# Reshaping a minibinder against endoribonuclease YbeY

A lone tryptophan sat on a helix in the binding site of endoribonuclease YbeY, a site that also held an exposed strand edge and several acidic side chains. An 88-residue minibinder was altered against this surface, with each mutant compared to the baseline, the best design up to that point. All structures and binding outcomes here were predicted rather than measured.

Target sequence: MPLITAVVPEDLDVRMEWFELLQQVGEEMLDQEGMTGAEVSLLLTNDTHIHELNKKWRGIDAPTDVLSFALREGERILLPAEGQPELLGDVVISVPRAQIQAEKYDHSVERELAFLLTHGILHLLGYDHQTRSDAETMEIRQEAVLSDLGLGRRGRGV

Starting binder: RASLDEFLGRLSPADVAEIEDLADRLRDAFKNLAPFAEIHRIMRQFRNIFEKNGLPGIIVFKFDPETGDLNIDIDIDSSRFIFVIANK

Predicted starting complex, target first:
């Protein structure tokens, strides 16, 4: 299982069924990217906690929907530890923001969480979205995984 | 659902001591907003002990910042196990 998961605070409005889905999403994203057997730390949290992390570690005094922290600053870590899965880094998601965004974009919370997770994983792998071409590359790779798991855009083009 | 005492009773004394030490370290790491690589290493060590002792499912670590308690939810073949490691 590619994810090791924490929830802060303990009483965050989360469903246990989400973690099985997110394990599948993480596994398929890593497989697609040639990183089978790699591991990612996932933190589900609220706006207050992600704001504190963003301020402390990024110097940005604002909440956000997702943060990614590569294990090495600006580098990919592909070397396996002795007897341990390779750790790529951390993905942090604000569940309240994911819930608001899912409602705003008229799709499930499950799709929004999966979208943010796949986005975070691609950042850990060194993708960015500074140009339109880079953003399109990320979108294509994310949507391939989401569609394969039945989380694709069904209301598209209506 | 298994109690913490029942789970600890199945472990070696060395594993019990390690879980208690990891719990203290994990609480401190969450409270101090430690780097996630540190938190991840602690959680991985927790998972290794649980897997070694027959609990290899999906593991979710939940931290209560008001009490400092840790809840560890383990889902094994649709069975859920919840362990509370109190901050004391």
């Amino acid at each position: 299982m590619p994810l090791i998961t924490a929830v802060v605070p303990e009483d965050l409005d989360v469903r246990m069924e989400w973690f099985e889905l997110l394990q599948q999403v993480g596994e398929e994203m890593l497989d697609q990217e040639g990183m089978t057997g790699a591991e990612v730390s996932l933190l589900l949290t609220n706006d207050t906690h992600i704001h504190e992390l963003n301020k402390k570690w990024r110097g940005i005094d604002a909440p956000t929907d997702v943060l990614s922290f590569a294990l090495r600053e600006g580098e990919r870590i592909l070397l396996p530890a002795e007897g341990q899965p390779e750790l790529l880094g951390d993905v942090v998601i604000s569940v309240p923001r994911a819930q608001i965004q899912a409602e705003k974009y008229d799709h499930s919370v499950e799709r929004e969480l999966a979208f943010l997770l796949t986005h975070g994983i691609l950042h850990l792998l060194g993708y960015d979205h500074q140009t339109r071409s880079d953003a399109e590359t990320m979108e294509i790779r994310q949507e391939a995984v989401l569609s394969d798991l039945g989380l694709g855009r069904r209301g598209r083009g209506v | 659902r298994a109690s913490l005492d029942e789970f600890l009773g199945r472990l070696s004394p060395a594993d019990v001591a390690e879980i208690e030490d990891l719990a203290d370290r994990l609480r401190d790491a969450f409270k101090n907003l430690a780097p996630f690589a540190e938190i991840h290493r602690i959680m991985r060590q927790f998972r290794n002990i649980f897997e070694k002792n027959g609990l290899p499912g999906i593991i979710v670590f939940k931290f209560d910042p008001e009490t400092g308690d840790l809840n560890i939810d383990i889902d094994i073949d649709s069975s859920r196990f919840i362990f509370v490691i109190a901050n004391k």

## N32E + H40K

N32E + H40K was predicted to bind worse and was dropped. Binder position 32 kept its backbone hydrogen bond to target K56. In the binder's third helix, K40 formed a salt bridge with target D90 but lost histidine's contacts with target I4 and E39, possibly a poor trade.

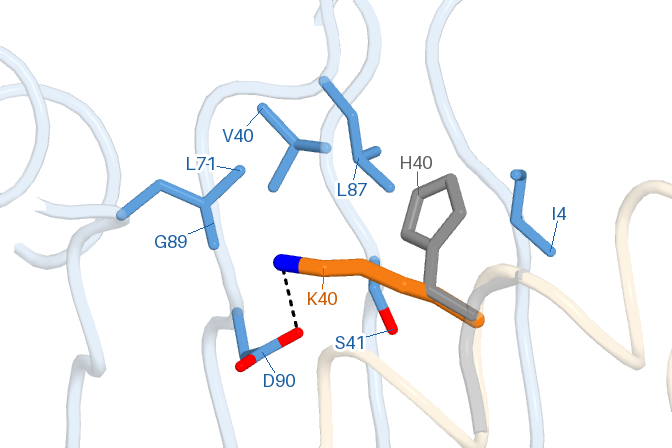
H40K, with the old side chain in gray, the new one in orange, and target residues including I4, L87 and D90 in blue. Only one of the repeated predictions is pictured each time, with dashes for its possible hydrogen bonds; a bond that most other predictions lack is treated as absent in the text.

## P35E + R41L

The modelled interface improved with P35E + R41L, which became the baseline. The binder's loop residue 35 still rested against target W57, while L41 grazed target L87 where arginine had found no steady partner. Binder H40 also gained contacts with target V40 and the S41 backbone, so the benefit may have been indirect.

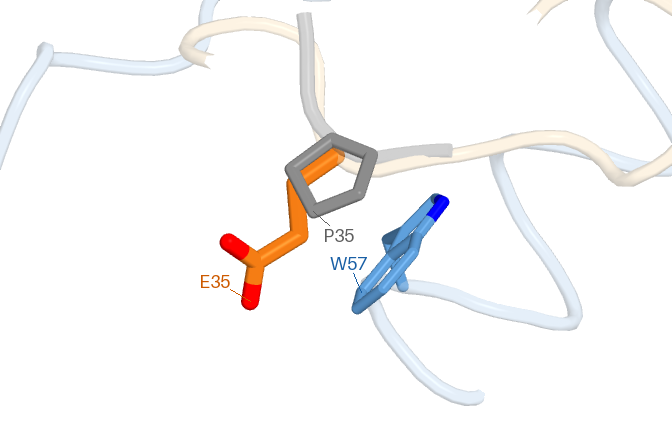
P35E beside target W57.

## F36V + R44Y

Computed binding held level with F36V + R44Y, so the baseline stayed. Valine reached the same target residues as phenylalanine, and binder A37 gained a backbone hydrogen bond to target D90. Y44 exchanged a salt bridge with target E39 for a hydrogen bond to target Q84. Gains and losses may have cancelled.

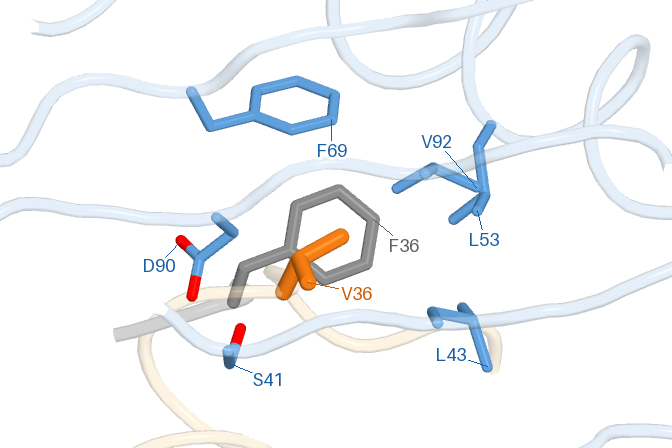
F36V among target L53, F69, D90 and V92.

## D64N + D73A

D64N + D73A had a neutral predicted effect and was not kept. Asparagine removed a negative charge near target E10, and position 73 only brushed target M16 in either form. The repulsion from E10 apparently cost little.

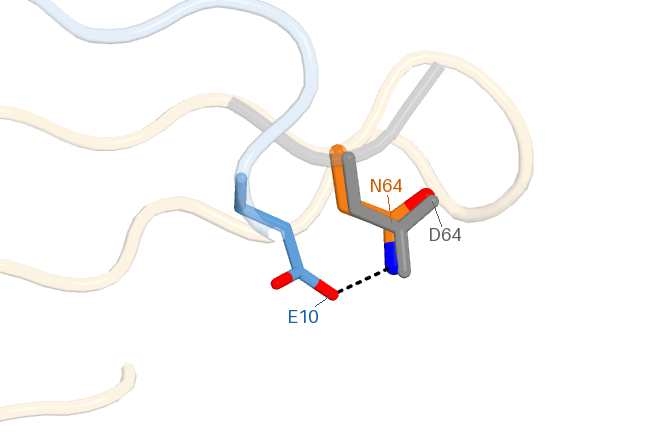
D64N next to target E10.

## L33F + F36P

Predicted binding was stronger with L33F + F36P, and both changes were carried forward. In the binder's loop, the larger F33 added target H49 to its contacts with E52 and L53, though it stopped packing against K56. Proline, often comfortable at the start of a helix, kept target F69 and D90 but released L53 and V92. The bond from binder A37's backbone to target D90 appeared again, although it had brought no net gain in the valine mutant.

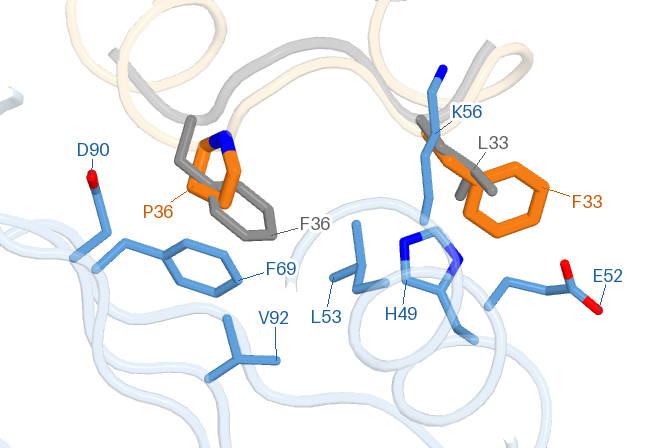
L33F + F36P with target H49, E52, L53, F69 and D90.

## F33Q + E35L

With F33Q + E35L, computed binding went down, and the pair was discarded. Glutamine hydrogen-bonded to target E52 but lost the ring's contacts with target H49 and L53, suggesting that this helix face preferred nonpolar cover. L35 still lay against target W57.

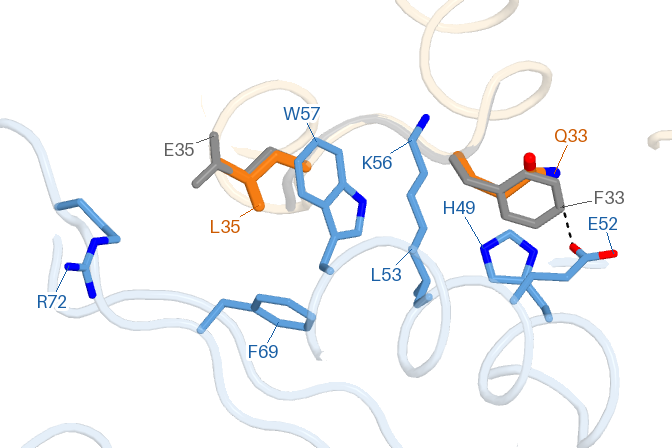
F33Q + E35L near target H49, E52, L53 and W57.

## A34Y + N71K

A34Y + N71K left predicted binding about the same and was set aside. Tyrosine, like alanine, only skimmed target L53 and W57. On the binder's second strand, K71 replaced a hydrogen bond to target E10 with a salt bridge, seemingly an even exchange.

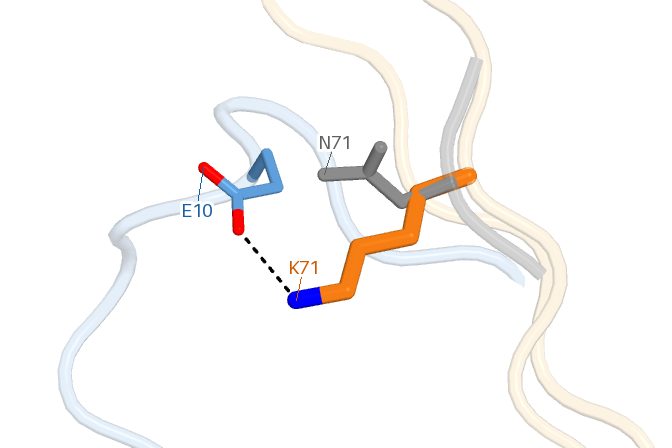
N71K alongside target E10.

## H40Y + D64S

The modelled interface was comparable after H40Y + D64S, and the baseline stood. Tyrosine preserved most of histidine's packing and its hydrogen bond to target E39, so one ring could plausibly replace another. S64 picked up a hydrogen bond to target E10 as binder N71 lost one.

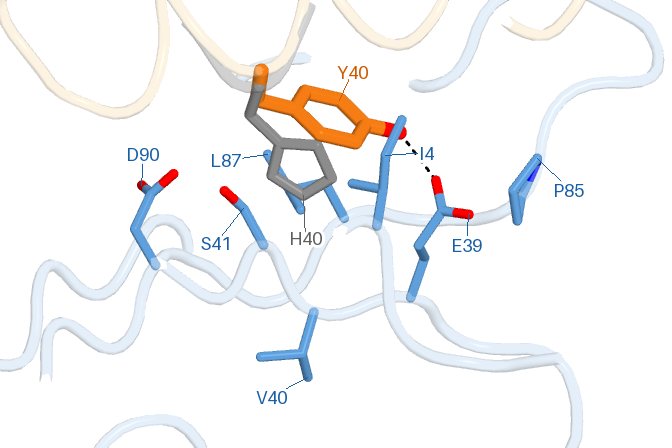
H40Y among target I4, E39, S41 and L87.

## F33M + F63K

F33M + F63K was predicted to bind far worse and was rejected. Methionine retained all of F33's partners. On the binder's first strand, K63 lost both the packing against target V8 and a backbone hydrogen bond to target V7. That pointed to loosened strand pairing, though a cost from methionine could not be excluded.

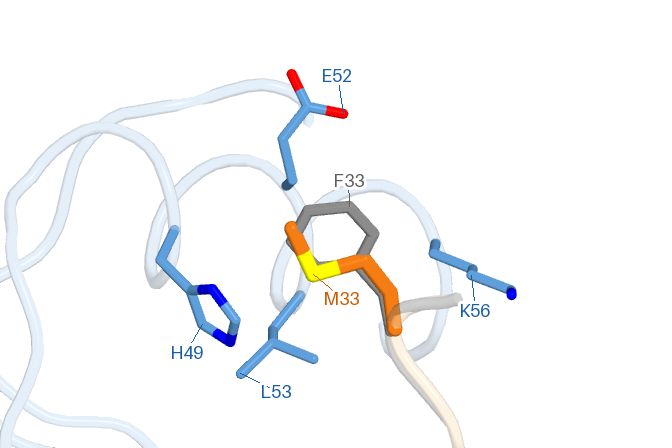
F33M facing target H49, E52, L53 and K56.

## A37S + K62S

Computed binding hardly moved with A37S + K62S, and neither change was adopted. Position 37 bonded to target D90 through its backbone, which serine could do too. On the first strand, S62 still touched target V7 and E10, so lysine's length and charge seemed dispensable.

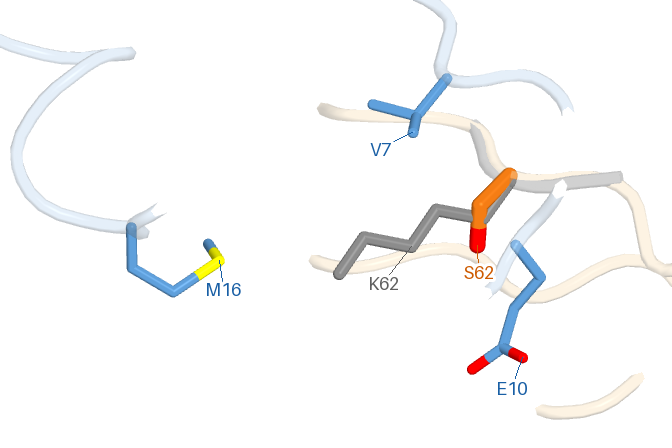
K62S with target V7, E10 and M16.

## H40F + R47L

H40F + R47L was predicted to bind about as well as the baseline, which remained in place. Phenylalanine gave up hydrogen bonds to target E39 and D90 but packed broadly, adding target G89. L47 kept target I4 and lost the salt bridge to E39. At position 40, a flat ring appeared to matter more than hydrogen bonding.

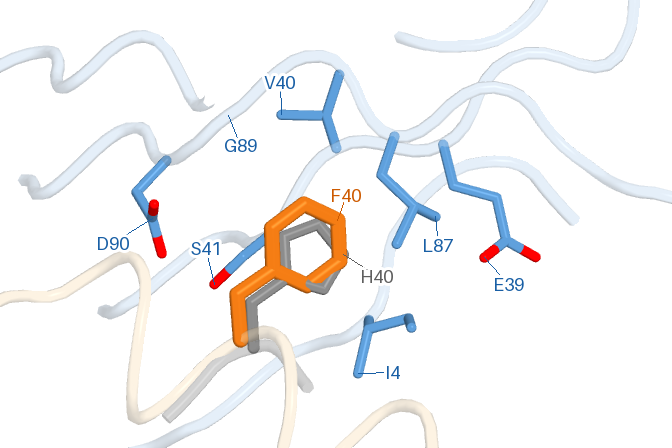
H40F among target I4, E39, L87, G89 and D90.

## H40L + L41Q

The modelled interface deteriorated sharply with H40L + L41Q, so the pair was dropped. L40 lost both of histidine's hydrogen bonds and its packing against target E39 and V40, while polar Q41 scarcely reached target L87. Weakening two adjacent helix contacts may have compounded the cost.

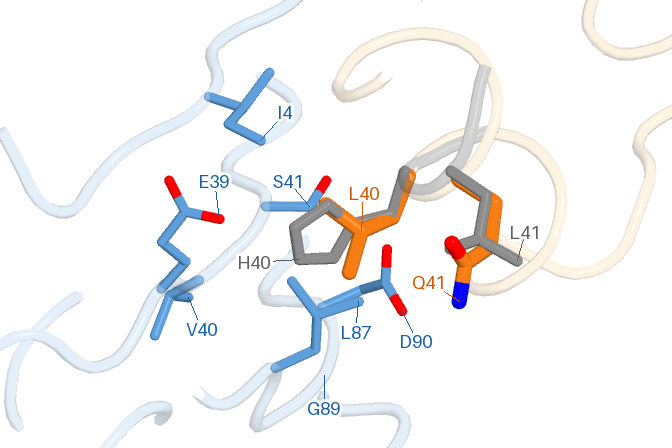
H40L + L41Q near target E39, V40, L87 and D90.

## E35S + K62S

The predicted effect of E35S + K62S was negligible, and the baseline was retained. S35 maintained contact with target W57, as did S62 with target V7 and E10. Neither position seemed to need a long, charged side chain.

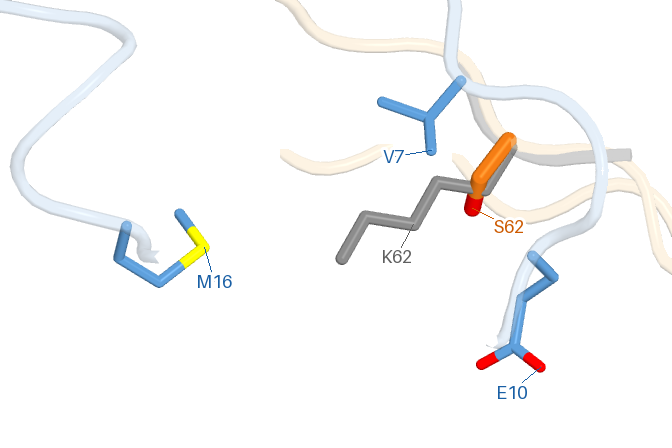
K62S beside target V7, E10 and M16.

## A34V + H40S

Predicted binding was weaker for A34V + H40S, which was not kept. Valine remained at the fringe of target L53 and W57. Serine held a hydrogen bond to target D90 but lost all of histidine's packing, probably because it was too small to cover that surface.

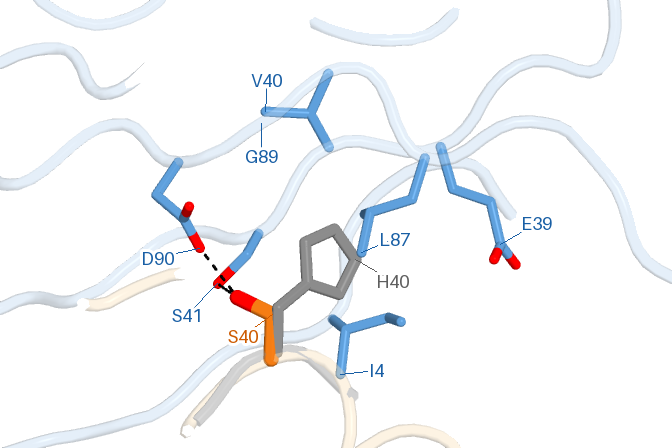
H40S with target I4, E39, S41, L87 and D90.

## E35A + P36F

E35A + P36F had a negative predicted effect and was discarded. Alanine still met target W57. The restored F36 leaned on target W57 and F69, but binder A37 and H40 both lost their hydrogen bonds to target D90. The bulky ring may have shifted the helix's seating.

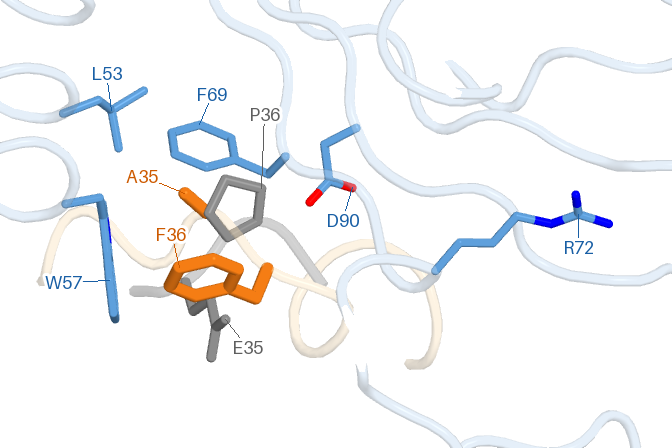
E35A + P36F near target W57, F69 and D90.

## R47W + F63S

With R47W + F63S, the modelled interface deteriorated, and the baseline stayed. In the binder's third helix, W47 settled against target M1, giving up arginine's contact with target I4 and its salt bridge to E39. Binder S63 kept both backbone hydrogen bonds but no longer covered target V8. Lysine at 63 had lost that contact too, suggesting that the ring's packing mattered, although tryptophan may have shared the cost here.

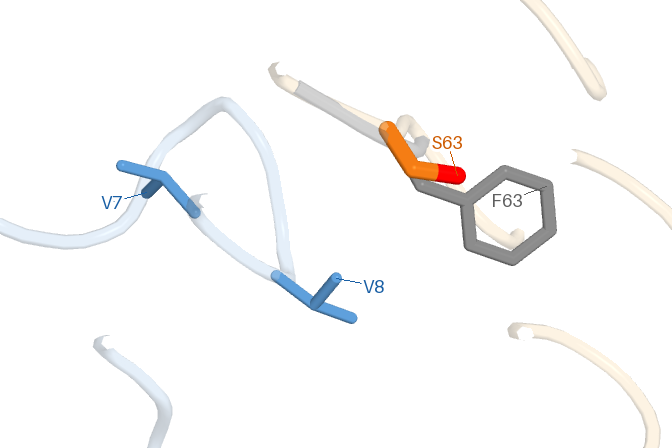
F63S next to target V7 and V8.

## A37Q + F46M

Computed binding went up with A37Q + F46M, making it the new baseline. Glutamine kept the backbone bond to target D90 and was long enough to reach target L71, while binder R44 gained target Q84. Position 46, also in the third helix, had no lasting target contact before or after, so any contribution from it was presumably indirect.

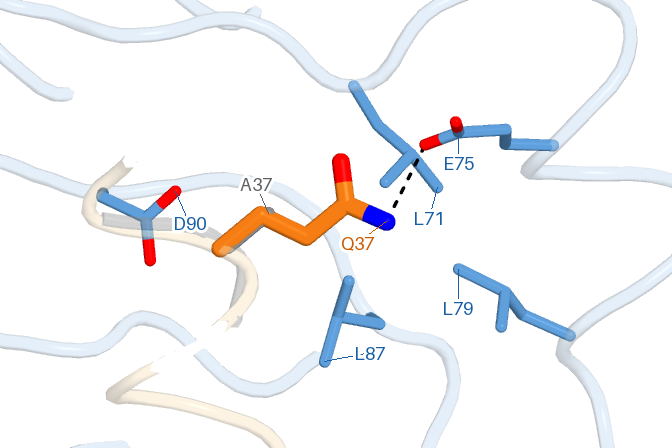
A37Q among target L71, L87 and D90.

## P36W + F63Y

The P36W + F63Y mutant was predicted to bind worse and was set aside. Tyrosine preserved F63's strand contacts. Tryptophan added target L43 and L53, but two backbone hydrogen bonds disappeared: binder F33 to target W57, and binder Q37 to target D90. Bulk at position 36 again seemed to disturb its neighbours.

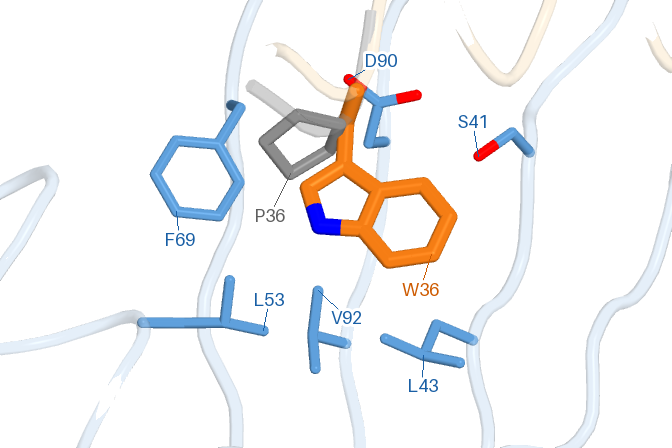
P36W with target L43, L53, F69 and D90.

## What this target wants from a binder

The best design combined L33F + P35E + F36P + A37Q + R41L + F46M. It was predicted to bind far better than the start, and its interface was modelled with confidence.

Final binder: RASLDEFLGRLSPADVAEIEDLADRLRDAFKNFAEPQEIHLIMRQMRNIFEKNGLPGIIVFKFDPETGDLNIDIDIDSSRFIFVIANK

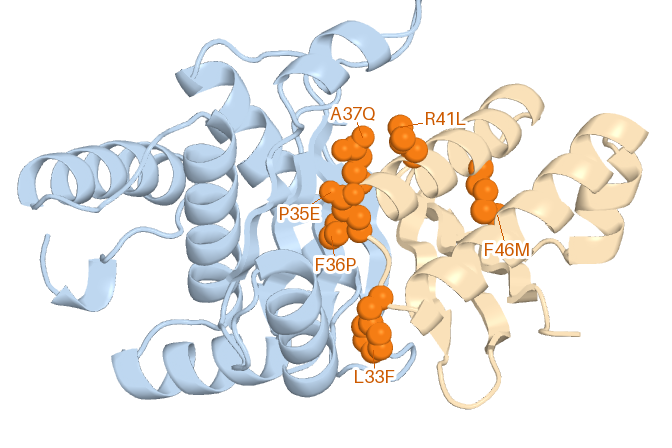
The final complex, with the target in pale blue, the binder in pale orange, and side chains that differ from the start as orange spheres.

Because changes came in pairs, preferences at single positions remained inferences. The predictions favored three aromatic anchors on the binder: F33 against target H49, E52 and L53; histidine, tyrosine or phenylalanine at 40 over target I4, E39 and L87; and F63 against target V8, where the binder's first strand paired with the target's.

Around those anchors, they favored a compact proline at 36, a glutamine at 37 reaching target L71 with its backbone bonded to D90, and a leucine at 41 against target L87. Charge at binder positions 35, 62, 64 and 71 seemed to matter little. The choices to avoid were nonaromatic residues at 40 or 63, a polar residue at 33, and a large ring at 36.